# Designing a minibinder against a conserved domain protein

This site poses a problem of mixed chemistry: methionine, valine, alanine and isoleucine side chains lie among charged and polar ones on a largely helical surface. A binder has to cover the greasy parts without leaving buried polar groups short of partners.

The target, a conserved domain protein: MLYWDSINPKNVLDVFNAPQLTVSGISREIGTMKLQALMVKWMNSFLRFYSVNGSMDAIQVADTINLVLEIYPYYTQYDFKLFFKMAKMGKFGEIYGRMDGEVIINWLKKYDAHRATVAQSESMKYADKFKERYPAEETEGVTYPEYLAIKHRASMGDKEAIKQFTPP

The starting 88-residue minibinder: QDKSLEELAKRQKELKPEEMTFEEAAEMLRELFSEYLGDDEEVREDLKILIEVFRDANGDGIVDGAEVLFFVAIVQRNKAQRREEREQ

Co-folded model of the target and the binder:
């Protein structure tokens, strides 16, 4: 909770590089109720930014939060902070009439698509860097998540992972 | 349960939630819990957790009254979910 006010991701790369729990991990650590309560405070702060703040009723807020936690359990606090910031900046569109759960879910879909594009771009950059260091036999299928997995295995002493991670 | 959810939404439309002290928010939360959620052990634990969140989040704070209603709706949904799981 204290960290929410102090985090300020500028882009999706900041989100990927931040060491932190997913919301499902937070739920396991402090319980679902405390996570939901945090989400209420984050959502209310976001809703107060808009002049139509009073149009979402309590039921819509609750259902939206639960749906978000169901669809995006792998998001971190940095994801939501960046999403809300981008939304306030108008990156996902303008509000005509009301703010409601459908708007928030549709905007989250746009954020998620952007997030996926950045993840793919980073995977391609890493694959190119890998080809420069490990020609031919290592060129395909190494995504950024796969790189992290190989790095973890190498840290655990896996000889094939060490060979793949360590330049010749 | 359905009637309670509809009544909560109607109450929000009729109220203009305003800033309140932590003590006022806690009392409102207790009243709404008694009115809409009942007093079983799970509900009492949820109330205890929410009061702790209010205290932690506000330090010396003013609470947005809308948040109180949002918290009640969250607990009501969780209670309904728990009941459905037990009946299955």
């Amino acid at each position: 909770m204290l960290y929410w006010d102090s985090i300020n991701p500028k882009n999706v790369l900041d989100v990927f590089n931040a060491p932190q729990l997913t919301v499902s991990g937070i739920s396991r650590e402090i319980g679902t109720m405390k996570l939901q309560a945090l989400m209420v405070k984050w959502m209310n702060s976001f809703l107060r930014f808009y002049s139509v703040n009073g149009s979402m009723d309590a039921i819509q807020v609750a259902d939206t939060i639960n749906l978000v936690l169901e669809i995006y359990p792998y998001y971190t606090q940095y994801d939501f902070k960046l999403f809300f910031k981008m939304a306030k900046m108008g990156k996902f569109g303008e509000i005509y009439g009301r703010m409601d759960g459908e708007v928030i879910i549709n905007w989250l879909k746009k954020y998620d698509a952007h997030r996926a594009t950045v993840a793919q771009s980073e995977s391609m950059k890493y694959a190119d860097k890998f080809k420069e260091r490990y020609p031919a036999e290592e060129t395909e299928g190494v995504t950024y998540p796969e790189y992290l997995a190989i790095k973890h295995r190498a840290s655990m002493g896996d000889k094939e992972a060490i060979k793949q991670f360590t330049p010749p | 349960q359905d009637k309670s959810l509809e009544e909560l939404a109607k109450r929000q439309k009729e109220l203009k939630p305003e800033e309140m002290t932590f003590e006022e928010a806690a009392e409102m939360l207790r009243e709404l819990f008694s009115e809409y959620l009942g007093d079983d052990e799970e509900v009492r634990e949820d109330l205890k957790i929410l009061i702790e969140v209010f205290r932690d989040a506000n330090g010396d704070g003013i609470v947005d009254g809308a948040e109180v209603l949002f918290f009640v709706a969250i607990v009501q949904r969780n209670k309904a979910q728990r009941r459905e799981e037990r009946e299955q």

All structures and effects on binding here come from computation, not experiment. Each candidate is built on the running best and compared with it, beginning with the starting design. Residues belong to the binder unless marked as the target's.

## Q12W/L69Y/V75Y/N78M

The modelled interface deteriorates sharply, and no reliable binding pose emerges. In the starting design, Q12 hydrogen-bonds to the backbone of target M56 and A58, V75 rests against target M33, and N78 hydrogen-bonds to target Q36. Larger rings may crowd the interface, and methionine is a poor substitute for a hydrogen-bonding amide, but the causes cannot be separated.

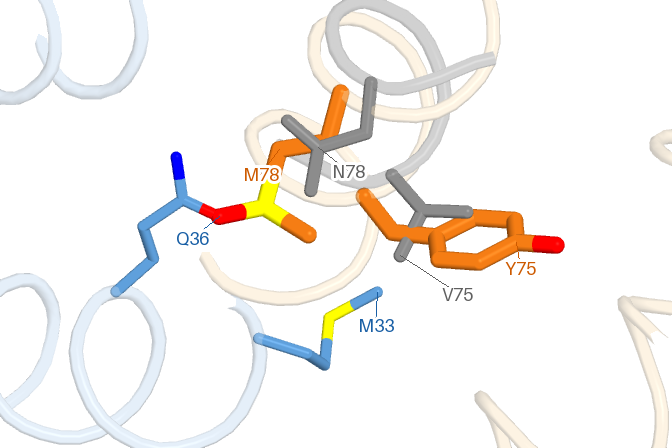
N78M and V75Y near target M33 and Q36, with old side chains gray, new ones orange and target residues blue. Only one of the repeated predictions is pictured each time, with dashes for its possible hydrogen bonds; the text counts only contacts that most of the models share.

## L50E/L69Q/F70L/F71I

Again the modelled interface deteriorates badly, leaving no trustworthy pose. L50 ordinarily covers target M33, while F70 and F71 flank target V40. Putting a carboxylate against methionine while reshaping the neighboring hydrophobic surface is plausibly too disruptive.

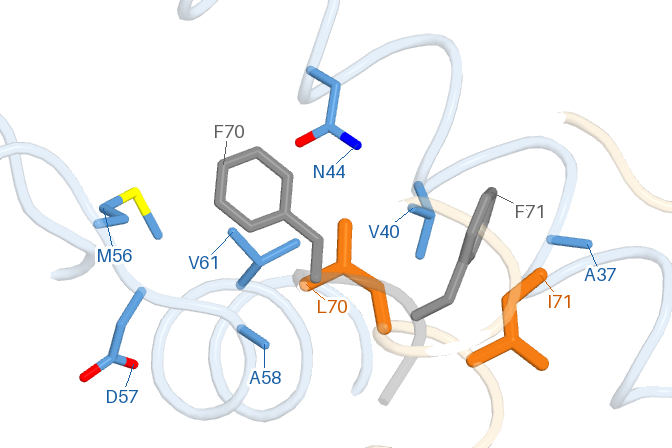
F70L and F71I with target A37, V40, N44, A58 and V61.

## E52I/L69N/I74L

This candidate brings a large deterioration in the modelled interface. I52 cannot replace the salt bridge from E52 to target K34. L74 keeps target Q36, V40 and A62 but loses target I65, and N69, like the leucine before it, only grazes target A58. The missing charge pair and altered shape at 74 are both suspects.

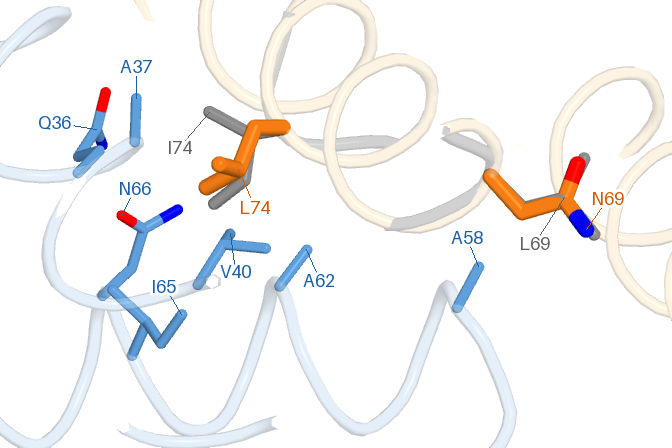
I74L and L69N with target Q36, V40, A58, A62 and I65.

## L8N/I49V/E52V/F70Y

The modelled interface deteriorates. V49 and Y70 keep their predecessors' partners, but the salt bridge to target K34 disappears again. Helix 1 also loosens: N8 makes no lasting contact, L5 leaves target I59, and Q12 loses its hydrogen bonds to the target backbone. Either set of losses could contribute.

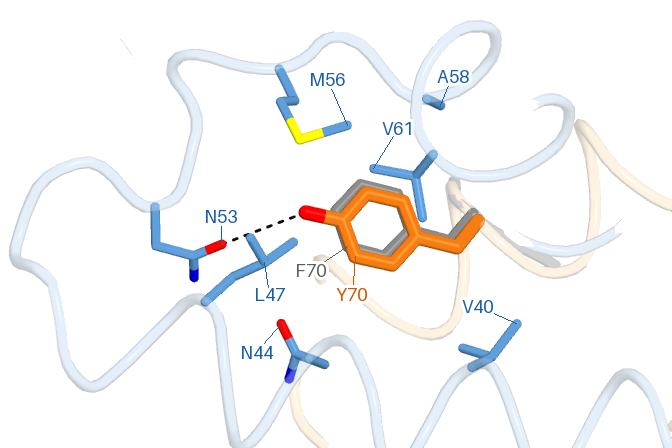
F70Y among target V40, N44, A58 and V61.

## E35K/F54L/E67L

The modelled interface improves, making this the running best. Positions 35 and 54 have no persistent target contact before or after. E67, in helix 4, formed a salt bridge with target K41 and a hydrogen bond with target N44. L67 gives up both and nestles against target V40, K41 and N44.

Lysine has a long hydrocarbon stem, so leucine may suit this spot while avoiding the cost of stripping water from a carboxylate. That is an inference, since the other replacements could act through the binder's fold.

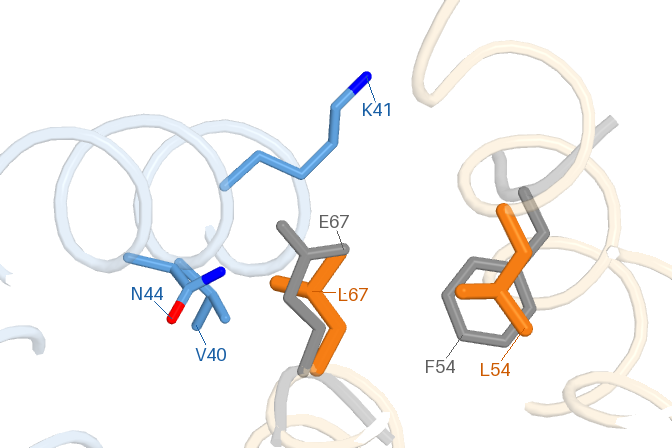
E67L and F54L, with target V40, K41 and N44.

## E19Y/L67I/F71M

The modelled interface is essentially unchanged, so the running best stays. Y19 reaches from a loop to make a new hydrogen bond with target R48, and I67 keeps leucine's partners. M71 only brushes target A37 and V40, which phenylalanine covered. Gains and losses may cancel.

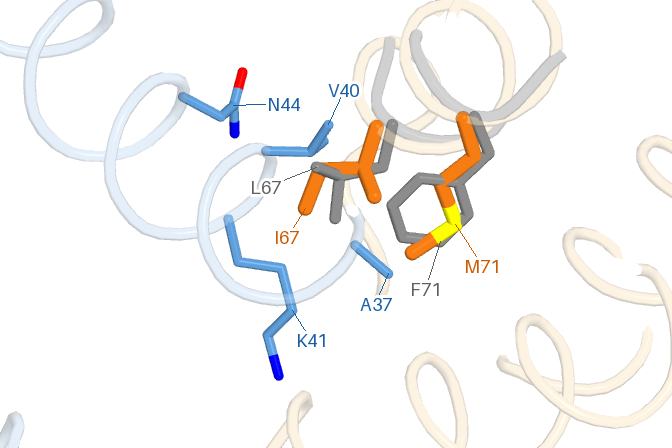
L67I and F71M with target A37, V40, K41 and N44.

## Q12E/K13E/F70E/F71G

Here the modelled interface deteriorates severely. E12 and E13 lose their predecessors' contacts with target D57, a fellow acid. E70 hydrogen-bonds to target N44 but places a charge beside target V40 and V61, while G71 abandons target A37 and V40. A stripped, newly charged hydrophobic patch is a likely explanation.

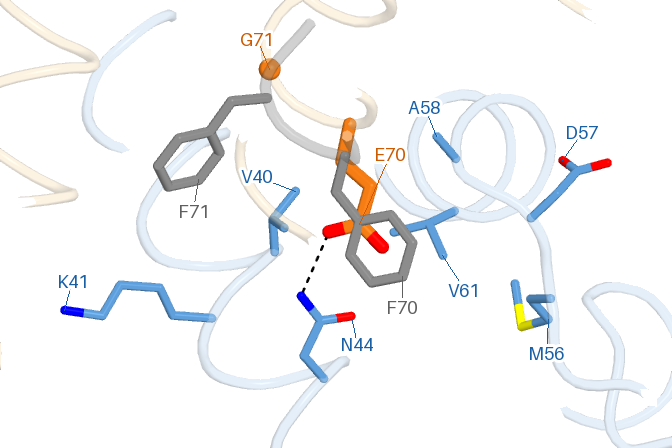
F70E and F71G with target V40, N44, A58 and V61.

## I49W/F70W/I74V

A steep deterioration of the modelled interface follows. W49 trades target M33 for target L38, and the shorter V74 loses target M33 and I65. W70 additionally reaches target L47, but V53 comes away from target K34 and A37. The bulky rings may be prying the surfaces apart.

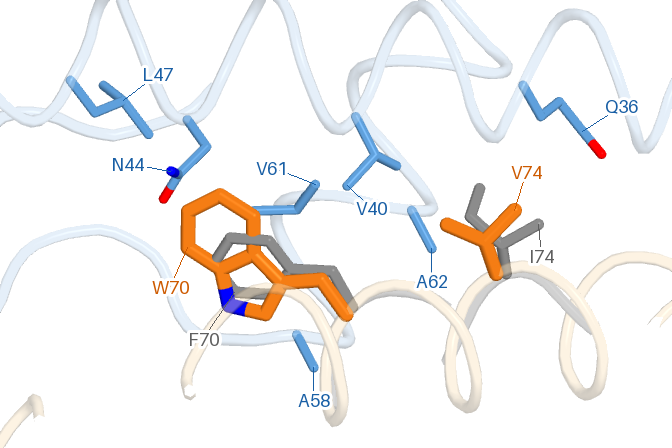
F70W and I74V with target Q36, V40, L47, V61 and A62.

## A25G/I74M/K79Q

The modelled interface holds about level, and the candidate is not kept. Positions 25 and 79 remain out of contact. M74 keeps target M33 and Q36 and adds target A37, but leaves target V40, A62 and I65. Methionine's flexibility may let it find an alternative fit, and new hydrogen bonds from V53 and D60 to target K41 and S45 may compensate.

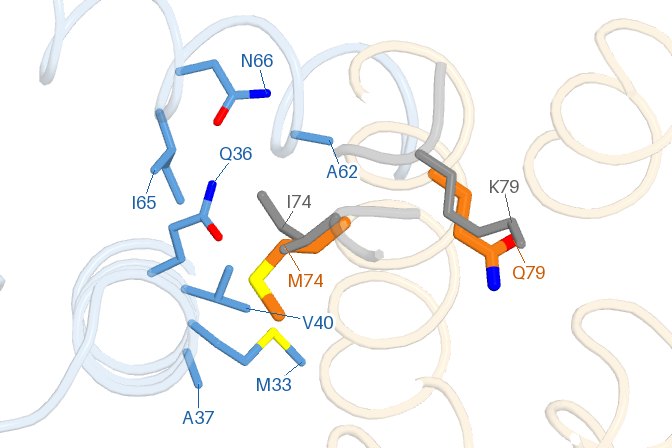
I74M and K79Q, with target M33, Q36, A37 and V40.

## D64R/F70N/F71M

With these replacements the modelled interface deteriorates. In the loop before helix 4, D64 paired with target R48 and hydrogen-bonded to target N44. R64 loses both bonds and brings positive charges together, a probable penalty. N70 also loses target N44, and M71 again makes only glancing contact.

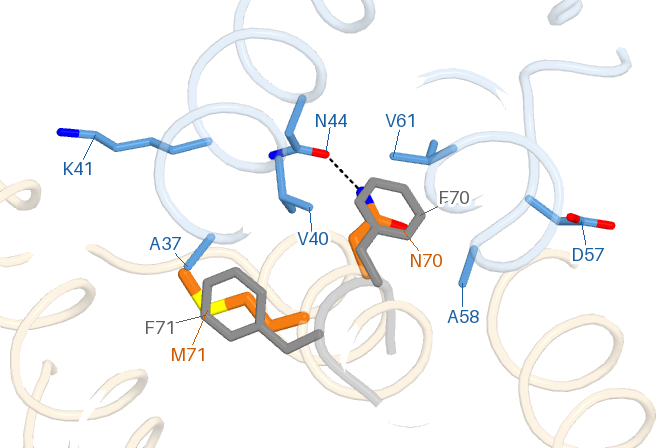
F70N and F71M with target A37, V40, N44, A58 and V61.

## E19I/I49V/L69Q/I74P

The modelled interface deteriorates drastically, with no dependable pose to inspect. Proline is the obvious suspect: it lacks the backbone NH that helix 4 needs, and it displaces an isoleucine spanning target M33, Q36, V40, A62 and I65.

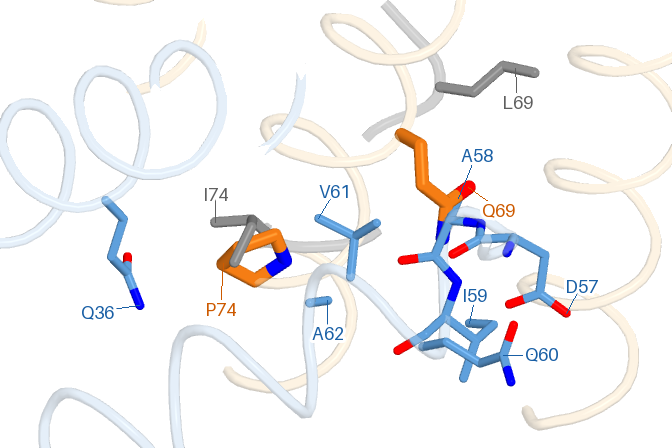
I74P and L69Q laid onto the earlier design's pose, near target Q36, A58 and A62.

## L15Y/F22L/Q81K

Little changes in the modelled interface, and the running best stands. None of these positions touches the target consistently with either side chain, which fits the outcome.

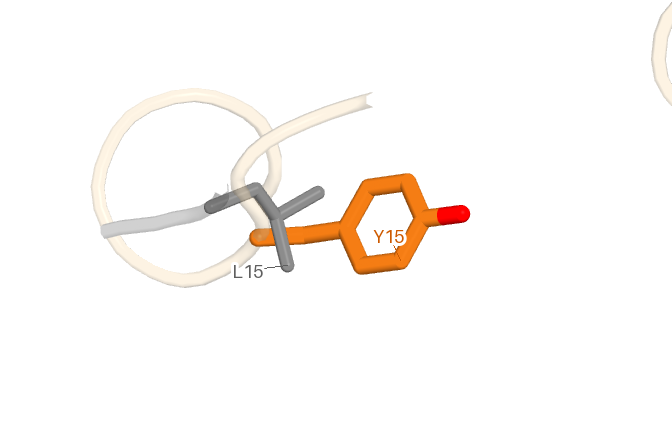
L15Y, with no target residue close enough to be drawn.

## D46E/I74T/R77K

The modelled interface deteriorates greatly, and the binder's placement becomes uncertain. D46 lay against target M33, and R77 touched target I59 while pairing with target D63. Both replacements preserve charge but alter reach, and T74 puts a hydroxyl into largely nonpolar surroundings. Any of these could matter.

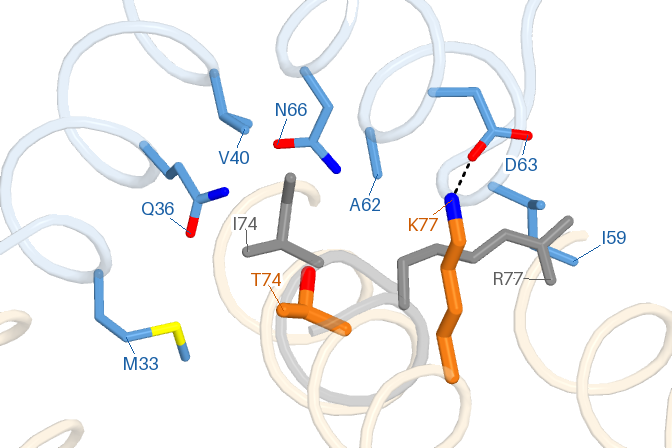
I74T and R77K with target M33, V40, I59, A62 and D63.

## V53G/D64Y/A73Y

This combination also makes the modelled interface deteriorate heavily, without a credible pose. Glycine removes the side chain that met target K34, A37 and K41, and Y64 cannot form a salt bridge with target R48. A73 sits close against target A58 and I59, where tyrosine probably lacks room.

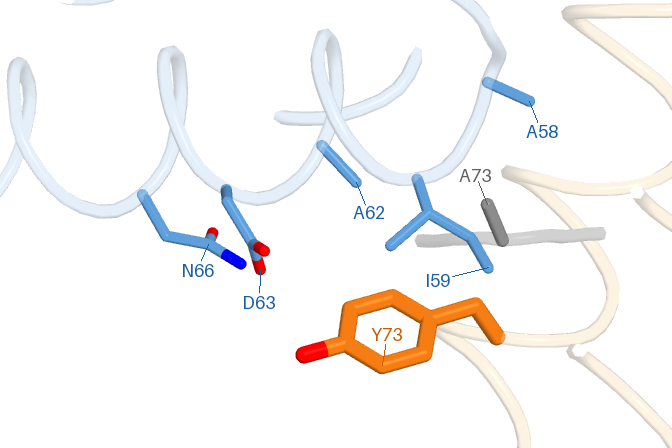
A73Y beside target A58, I59 and A62.

## L5F/Q12E/A57S/F70A

The modelled interface improves, and this candidate becomes the running best. F5 reaches target I59, which L5 no longer held. E12 gives up glutamine's hydrogen bonds to the target backbone, and S57, like alanine, just skims target K41. A70 keeps target A58 and V61 while releasing target V40 and N44. Elsewhere, I62 and the backbone of P17 engage target R48.

A smaller residue at 70 may let the binder settle differently, though no replacement is isolated. Evidently the ring at 70 and the amide at 12 are dispensable in this setting.

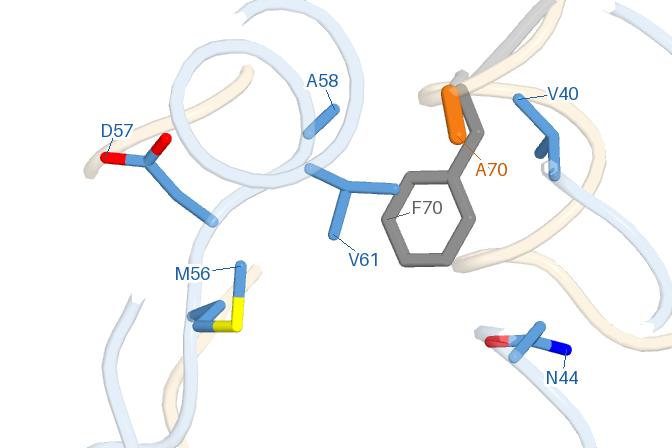
F70A with target V40, N44, A58 and V61.

## What this target wants from a binder

The overall best carries E35K/F54L/E67L and L5F/Q12E/A57S/F70A. Its modelled interface is confidently predicted and greatly improved over the start.

Final sequence: QDKSFEELAKREKELKPEEMTFEEAAEMLRELFSKYLGDDEEVREDLKILIEVLRDSNGDGIVDGALVLAFVAIVQRNKAQRREEREQ

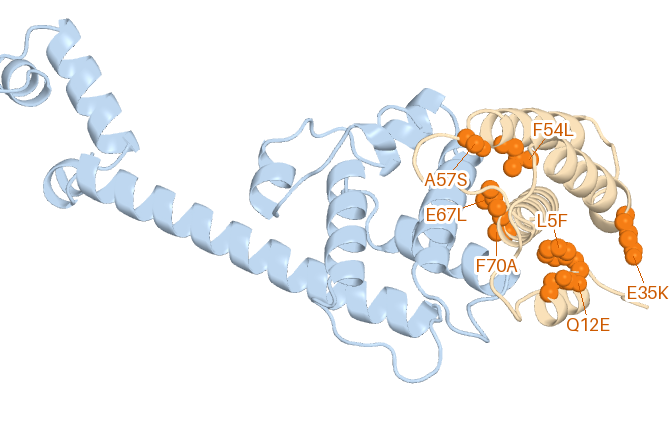
The final complex, with the target pale blue, the binder pale orange and side chains that differ from the start as orange spheres.

The predictions favor a hydrophobic center built from helices 3 and 4. I49, L50 and V75 cover target M33, V53 and F71 meet target A37, and L67, F71 and I74 surround target V40. Isoleucine at 67 and methionine at 74 appear tolerable. Alanines at 70 and 73 suit the surface around target A58, with F5 against target I59.

Around that center, they favor complementary polar groups: E52 with target K34, D64 with target R48 and N44, R77 with target D63, and N78 with target Q36. Not every salt bridge needs keeping, as position 67 suggests.

Candidates fare poorly when they put charge into the hydrophobic patch, bulky rings at 49, 70 or 73, glycine at 53 or 71, proline or threonine at 74, or remove the acid at 52 or 64. Because the replacements come in groups, these are predicted tendencies rather than isolated effects.